This site on NusG, a transcription antitermination protein from the endosymbiont GvMRE of Glomus versiforme, poses a problem of mixed chemistry. Greasy side chains lie among charged ones and exposed loop backbone, so a binder has to cover nonpolar surface without stranding polar groups. All structures and binding effects here are model predictions, not experimental findings.

The target sequence: MKLNYFWYILLVRSGKEREVIVKIKNELEKTNIQEKVADLRFIPQSTKEKSLLPGYIFCHCVLDEELIQVVHTIPGVKILPEPLSPQKASEFLTLLQKAEKGEIGQKETGNFKRGELIKVIRGVYEGCQGEITEIEPEGGDLITINVNFLGRLSPVKVLVTDCLRVKKS

The starting design, a 73-residue minibinder: MSEEELRKEMKKLLDKAEELKKSGKKVSESDLISLMAEAHKVFLESDDDEEIEEEFDEIYNIIMEIRKRQMRQ

In silico complex, binder last:
Amino acid sequence: MKLNYFWYILLVRSGKEREVIVKIKNELEKTNIQEKVADLRFIPQSTKEKSLLPGYIFCHCVLDEELIQVVHTIPGVKILPEPLSPQKASEFLTLLQKAEKGEIGQKETGNFKRGELIKVIRGVYEGCQGEITEIEPEGGDLITINVNFLGRLSPVKVLVTDCLRVKKS
Amino acid sequence: MSEEELRKEMKKLLDKAEELKKSGKKVSESDLISLMAEAHKVFLESDDDEEIEEEFDEIYNIIMEIRKRQMRQ
Repeated sequence: MKLNYFWYILLVRSGKEREVIVKIKNELEKTNIQEKVADLRFIPQSTKEKSLLPGYIFCHCVLDEELIQVVHTIPGVKILPEPLSPQKASEFLTLLQKAEKGEIGQKETGNFKRGELIKVIRGVYEGCQGEITEIEPEGGDLITINVNFLGRLSPVKVLVTDCLRVKKS
Repeated sequence: MSEEELRKEMKKLLDKAEELKKSGKKVSESDLISLMAEAHKVFLESDDDEEIEEEFDEIYNIIMEIRKRQMRQ
């Protein structure tokens, strides 16, 4: 018998949506319940316009107590336990499709370029800065940066969602 | 809105949540979701304010408590 997946809303801070998705995926793997979550999506902010649904992540899942506990290990994240109606889920998927079409050729976190200086804000390399030397082809979540570790430049792979662009004033 | 205004608004929402909990009256799922959405909106407008985050968490806990109570009795 097939599991019954519904769409649920996660409430997070605006701008933290990708970071939270990565954290959720990591926690699901640790607890070996990744099959409960079929998809995690949000409406990205374009460079010119604010997101219509800031701080909302949509989770296609089988929601139970175990999944709720996993989600709540992540600070600032709350799950609304009432699933979306089929109508609201359809409205969300339509908005998502439109947002994705408007961003073809531009990815907010995947818009990094070779030569940009970035800072790693989480994980083993947290606090390191480095210049991007390699970007995975389309659909990749990884970049390679040269970090100065103990006086040596070493290439390391990091998640794009664990990085911030170092801004020039 | 200033941080002080945001703190006042979140406090009002927390007071409302506590009032609903204490009353013991049945609260519709729609009203609970609306209260949570209002709290989330204030949470989004704050800039890492610890007091606002703590109150947001408490409102969520109260709403979940009310919901749990109503589902079984």

The binder faces the site with its second and third helices. Each step applies one or more substitutions to the current lead, initially the starting design, and is judged against it.

M1P changes the binder's first residue, which has no steady hold on the target. Here is the call: predicted binding is flat. Proline makes no lasting contact either, and losing a hydrogen bond from binder S46 to target R13 has no evident cost. The lead stands.

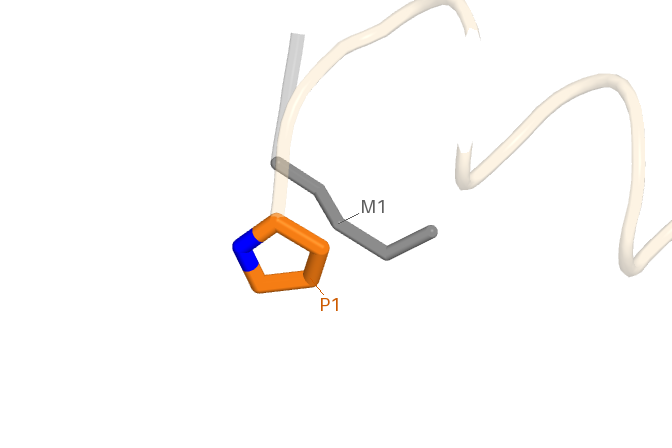
M1P, with no target residue near enough to draw; close-ups show old side chains in gray, new ones in orange and target residues in blue. Each close-up shows one of several predicted models, with close polar atoms joined by dashes; only those that persist from model to model count as bonds in the text.

E29K reverses a charge on helix 2, where the glutamate rests against the like-charged target E82. The model estimates little change in binding. Lysine forms a salt bridge with E82, while binder F56 loses target L11. An exposed ion pair may gain little in competition with water, and the lead keeps E29.

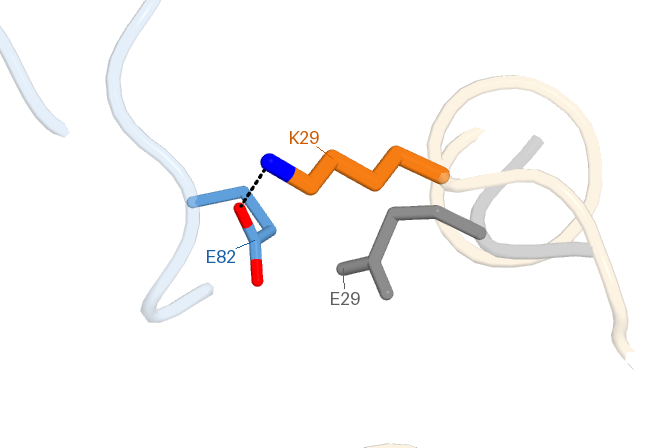
E29K beside target E82.

Y60M+R67K alters helix 3. Y60 lies against target H72, K78 and I79, hydrogen-bonding to H72 and the I79 backbone; R67 touches target P81 and pairs with E82. Predicted engagement is sharply reduced, and the pair is dropped. No reliable pose emerges. Methionine cannot reproduce the tyrosine's hydroxyl bonds, but either substitution could be responsible.

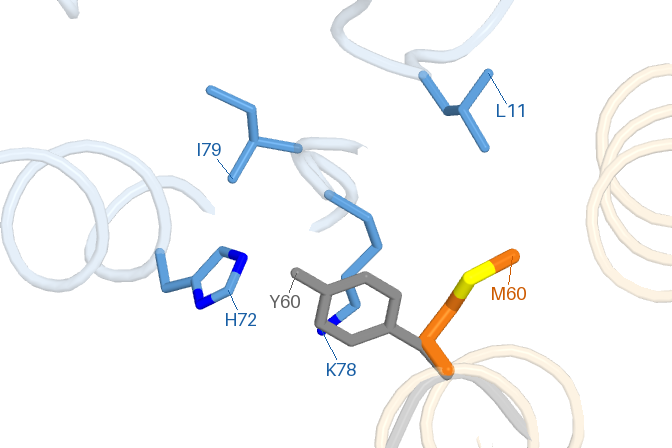
Y60M laid onto the earlier pose, with target L11, H72, K78 and I79.

F56L removes a helix 3 ring that contacts target L11 and K78. The call is that predicted binding is down, so F56 stays. Leucine reaches only K78, and binder F43 and S46 lose their hydrogen bonds to target R13, although binder I33 picks up L80. The smaller side chain may support the interface less well.

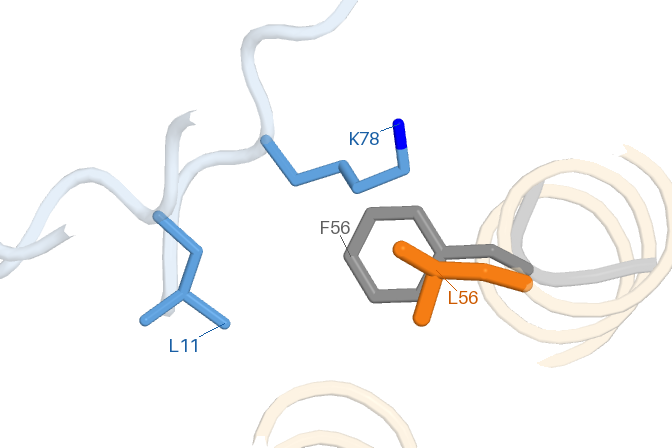
F56L with target L11 and K78.

I33N+Y60E replaces a helix 2 isoleucine resting on target E82, along with the tyrosine spanning H72, K78 and I79. The model estimates greatly diminished binding and cannot place the binder with confidence. Both substitutions trade packing surface for polarity, and their effects cannot be separated. Neither is kept.

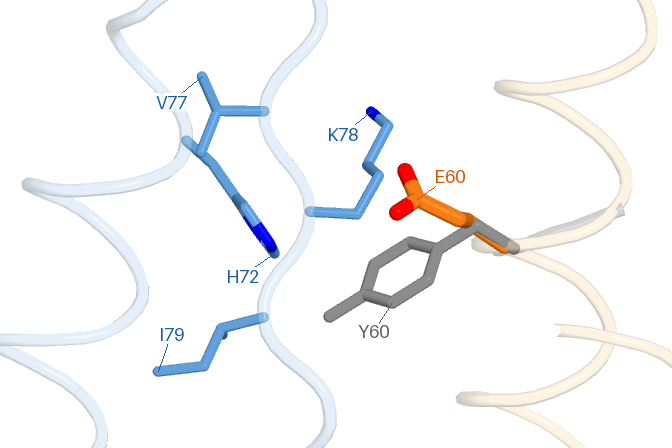
Y60E laid onto the earlier pose, with target H72, V77, K78 and I79.

Y60S changes that same tyrosine on its own. Predicted engagement falls far below the current lead, again without a dependable pose, so Y60 stays. Serine has a hydroxyl but lacks the reach, suggesting that the ring both packs and delivers the hydroxyl to its partners.

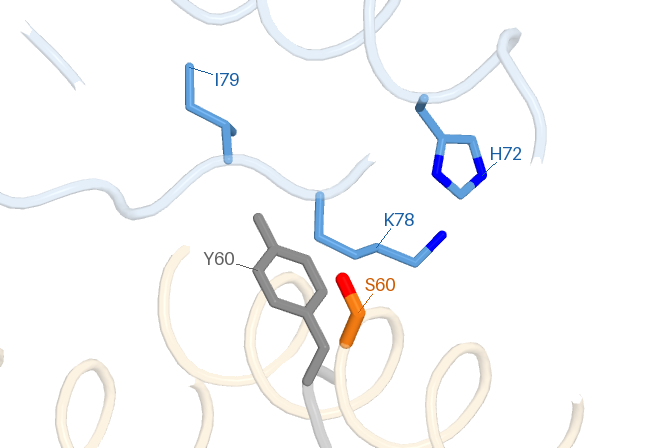
Y60S with target H72, K78 and I79.

A37L enlarges a helix 2 alanine that only grazes target Y56. Here predicted binding is up, and the variant becomes the current lead. Leucine settles against the Y56 ring, probably filling spare nonpolar space. The gain comes despite binder L44 leaving target P54 and S46 losing a hydrogen bond to R13.

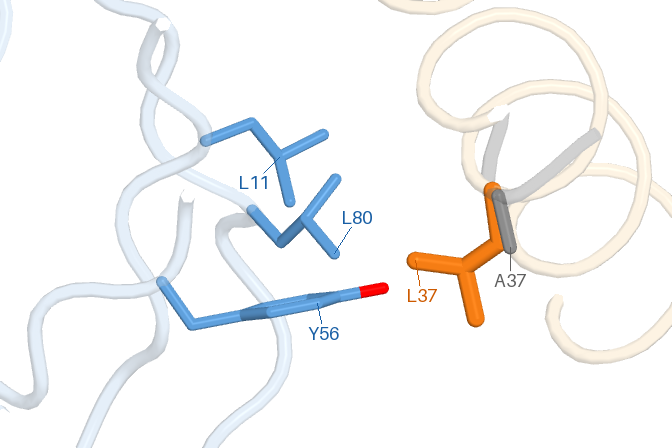
A37L with target L11, Y56 and L80.

M64I+R67Q changes two helix 3 residues that, in this lead, simply lean on target P81. The model estimates weaker binding, and the pair is set aside. Both replacements still touch P81, so the contacts do not explain the decline or show which substitution causes it.

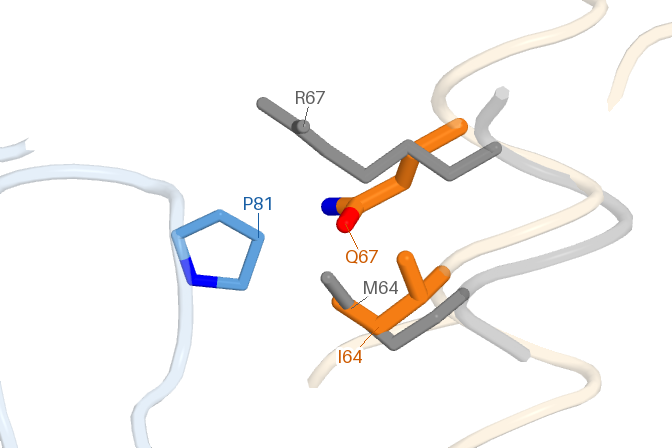
M64I+R67Q around target P81.

D57V removes a helix 3 aspartate that touches target K78 and forms a salt bridge with it. Predicted engagement is heavily reduced, with no trustworthy pose, so D57 stays. Valine likely leaves the lysine without a countercharge where binder F56 and Y60 crowd around it.

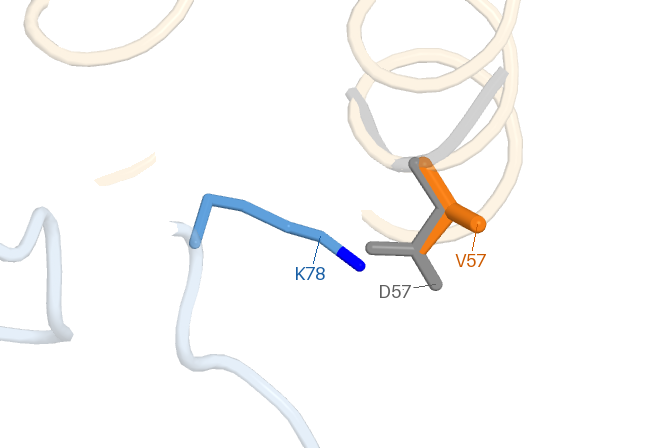
D57V laid onto the earlier pose, with target K78.

M36Q replaces the helix 2 methionine lying on target L11 and L80. The call: predicted binding is far down, and M36 is retained. Glutamine touches the same leucines, and binder E53 gains a salt bridge to target R13. The likely cost is burying an amide against side chains that cannot hydrogen-bond to it.

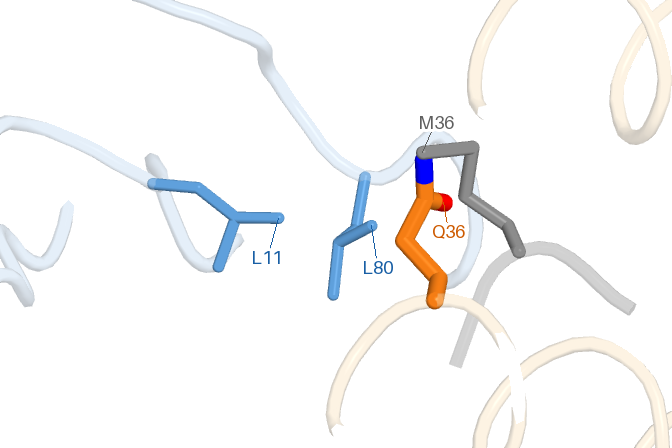
M36Q with target L11 and L80.

H40Y enlarges a helix 2 histidine that contacts target L11, G55 and Y56 and hydrogen-bonds to the V12 and G55 backbone. The model estimates much weaker binding, so H40 stays. Tyrosine keeps those bonds but loses the packing against G55, and binder L37 shifts from Y56 to L11. The longer ring may fit this recess poorly.

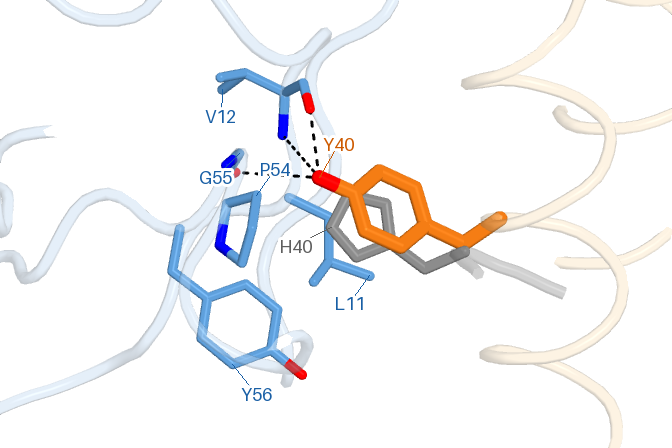
H40Y with target L11, V12, P54, G55 and Y56.

L37I reshapes the binder side chain resting on target Y56. Predicted engagement is comparable to the current lead, which keeps leucine. Isoleucine also covers Y56, and binder K68 gains a salt bridge to target E65. Nonpolar bulk seems to matter more here than branching.

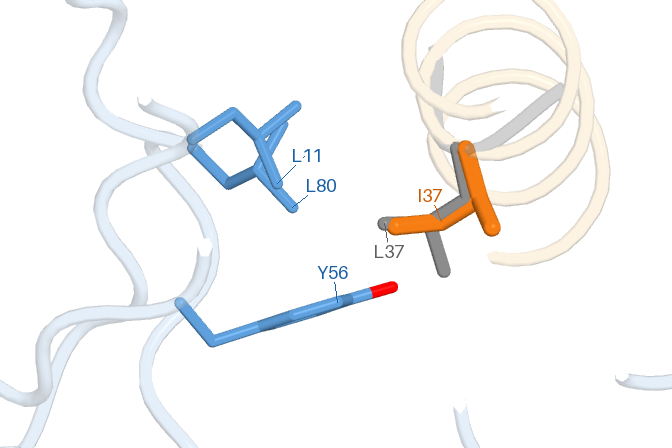
L37I with target L11, Y56 and L80, the old binder laid onto the new pose.

M1P+R67Y changes the free first residue and the arginine leaning on target P81. The call is that predicted binding is up, and both substitutions enter the lead. Binder P1 still has no steady contact, while Y67 lies on P81. Since M1P alone was neutral earlier, the tyrosine is the likelier contributor; aromatic faces pack well on proline rings.

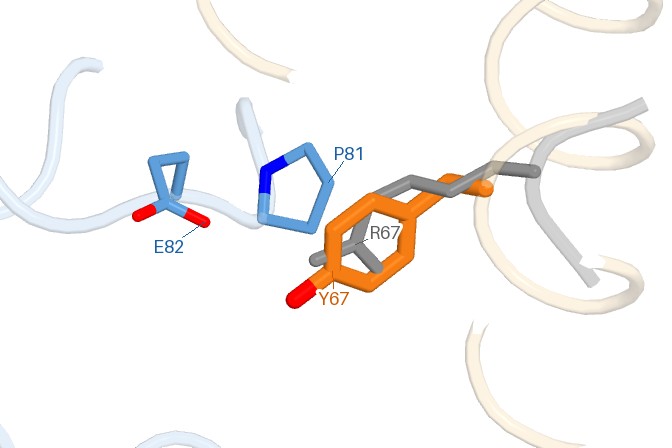
R67Y with target P81 and E82.

H40V+Y60Q replaces the histidine bonded to the target's V12 and G55 backbone and the tyrosine bonded to H72 and I79. The model estimates far weaker binding, and the lead stands. The binder adopts another pose: V40 meets target L53 and L95, while Q60 touches P54 and bonds to the S51 and L52 backbone. Losing both sets of hydrogen bonds plausibly unseats it, though their shares are unknown.

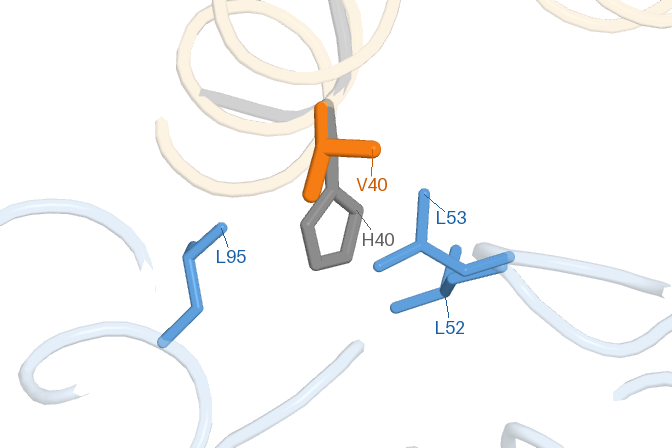
H40V with target L52, L53 and L95, the old binder laid onto the new pose.

F43W enlarges a ring late in helix 2 that rests on target R13. Predicted engagement improves, making this the current lead. Tryptophan contacts V12 and G76 as well as R13, and its backbone hydrogen-bonds to R13. The broader indole probably helps by spanning two target loops.

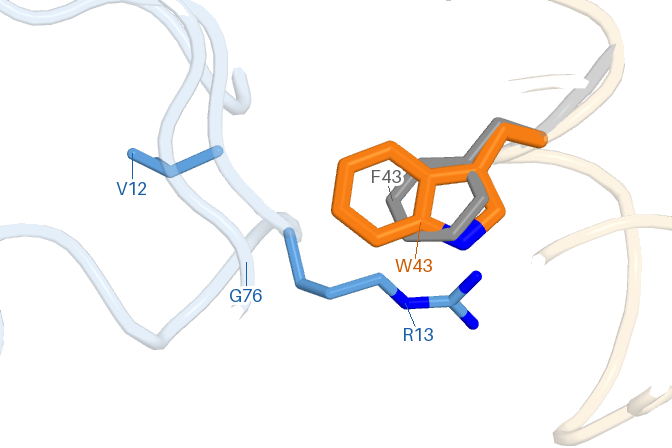
F43W with target V12, R13 and G76, the old binder laid onto the new pose.

E9R reverses a charge on helix 1, where the glutamate has no lasting target contact. Here predicted binding is flat, and E9 stays. Arginine finds no partner either, consistent with a position outside the interface.

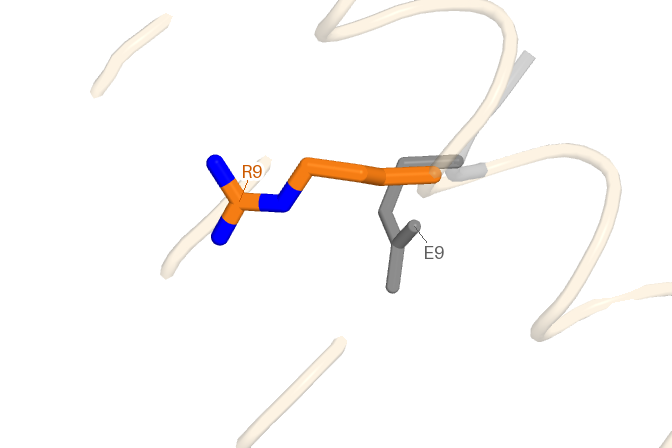
E9R, with no target residue near enough to draw.

H40R+Y67M replaces the histidine against target L11, G55 and Y56 and the tyrosine on P81. The model estimates a steep loss of binding, so neither is kept. Arginine still touches L11 and Y56 but bonds to the P54 and G55 backbone, abandoning V12; methionine stays on P81. Binder L37 and L44 lose target L11 and S14 respectively, while binder E53 pairs with R13. A poorly fitting arginine is plausible, but the lost ring at 67 may also count.

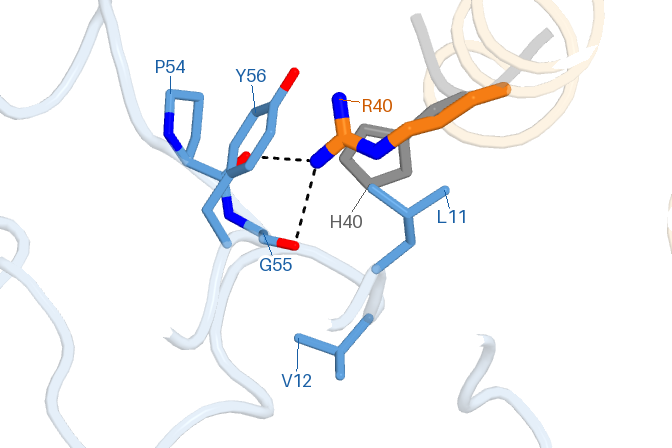
H40R with target L11, V12, P54, G55 and Y56.

F56Y adds a hydroxyl to the binder ring that now touches only target K78. Predicted engagement is about the same, and F56 stays. Tyrosine keeps that contact. Binder D48 pairs with target R13 and Y67 bonds to the P81 backbone, while I33 loses L80. Either aromatic ring appears adequate.

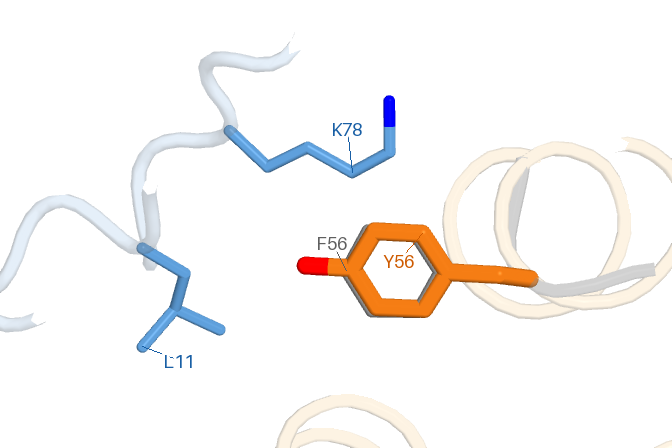
F56Y with target L11 and K78, the old binder laid onto the new pose.

The best design overall carries M1P+A37L+F43W+R67Y. It has a confidently modelled interface and is predicted to bind far better than the start.

Its sequence: PSEEELRKEMKKLLDKAEELKKSGKKVSESDLISLMLEAHKVWLESDDDEEIEEEFDEIYNIIMEIYKRQMRQ

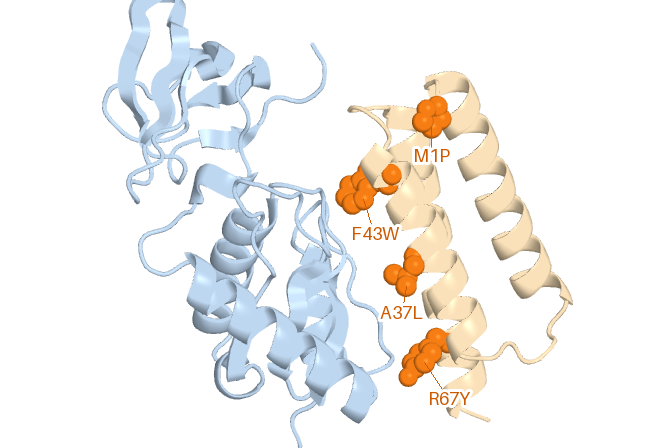
The final complex, target in pale blue and binder in pale orange, with side chains that differ from the start as orange spheres.

For this target, the predictions favor keeping binder H40 against the V12 and G55 backbone, Y60 reaching H72 and I79, D57 pairing with K78, and nonpolar M36 on L11 and L80. Around that core they favor leucine or isoleucine at binder position 37 to cover target Y56, tryptophan at 43 across V12, R13 and G76, an aromatic ring at 56 beside K78, and probably tyrosine at 67 on P81, alongside M64.

They argue against burying a polar group at 36, enlarging H40, shrinking the rings at 56 or 60, and removing the charge at 57. Changes at binder positions 1 and 9 offer little, as does an added salt bridge at 29. The modelled gains come with larger nonpolar or aromatic side chains around a preserved core.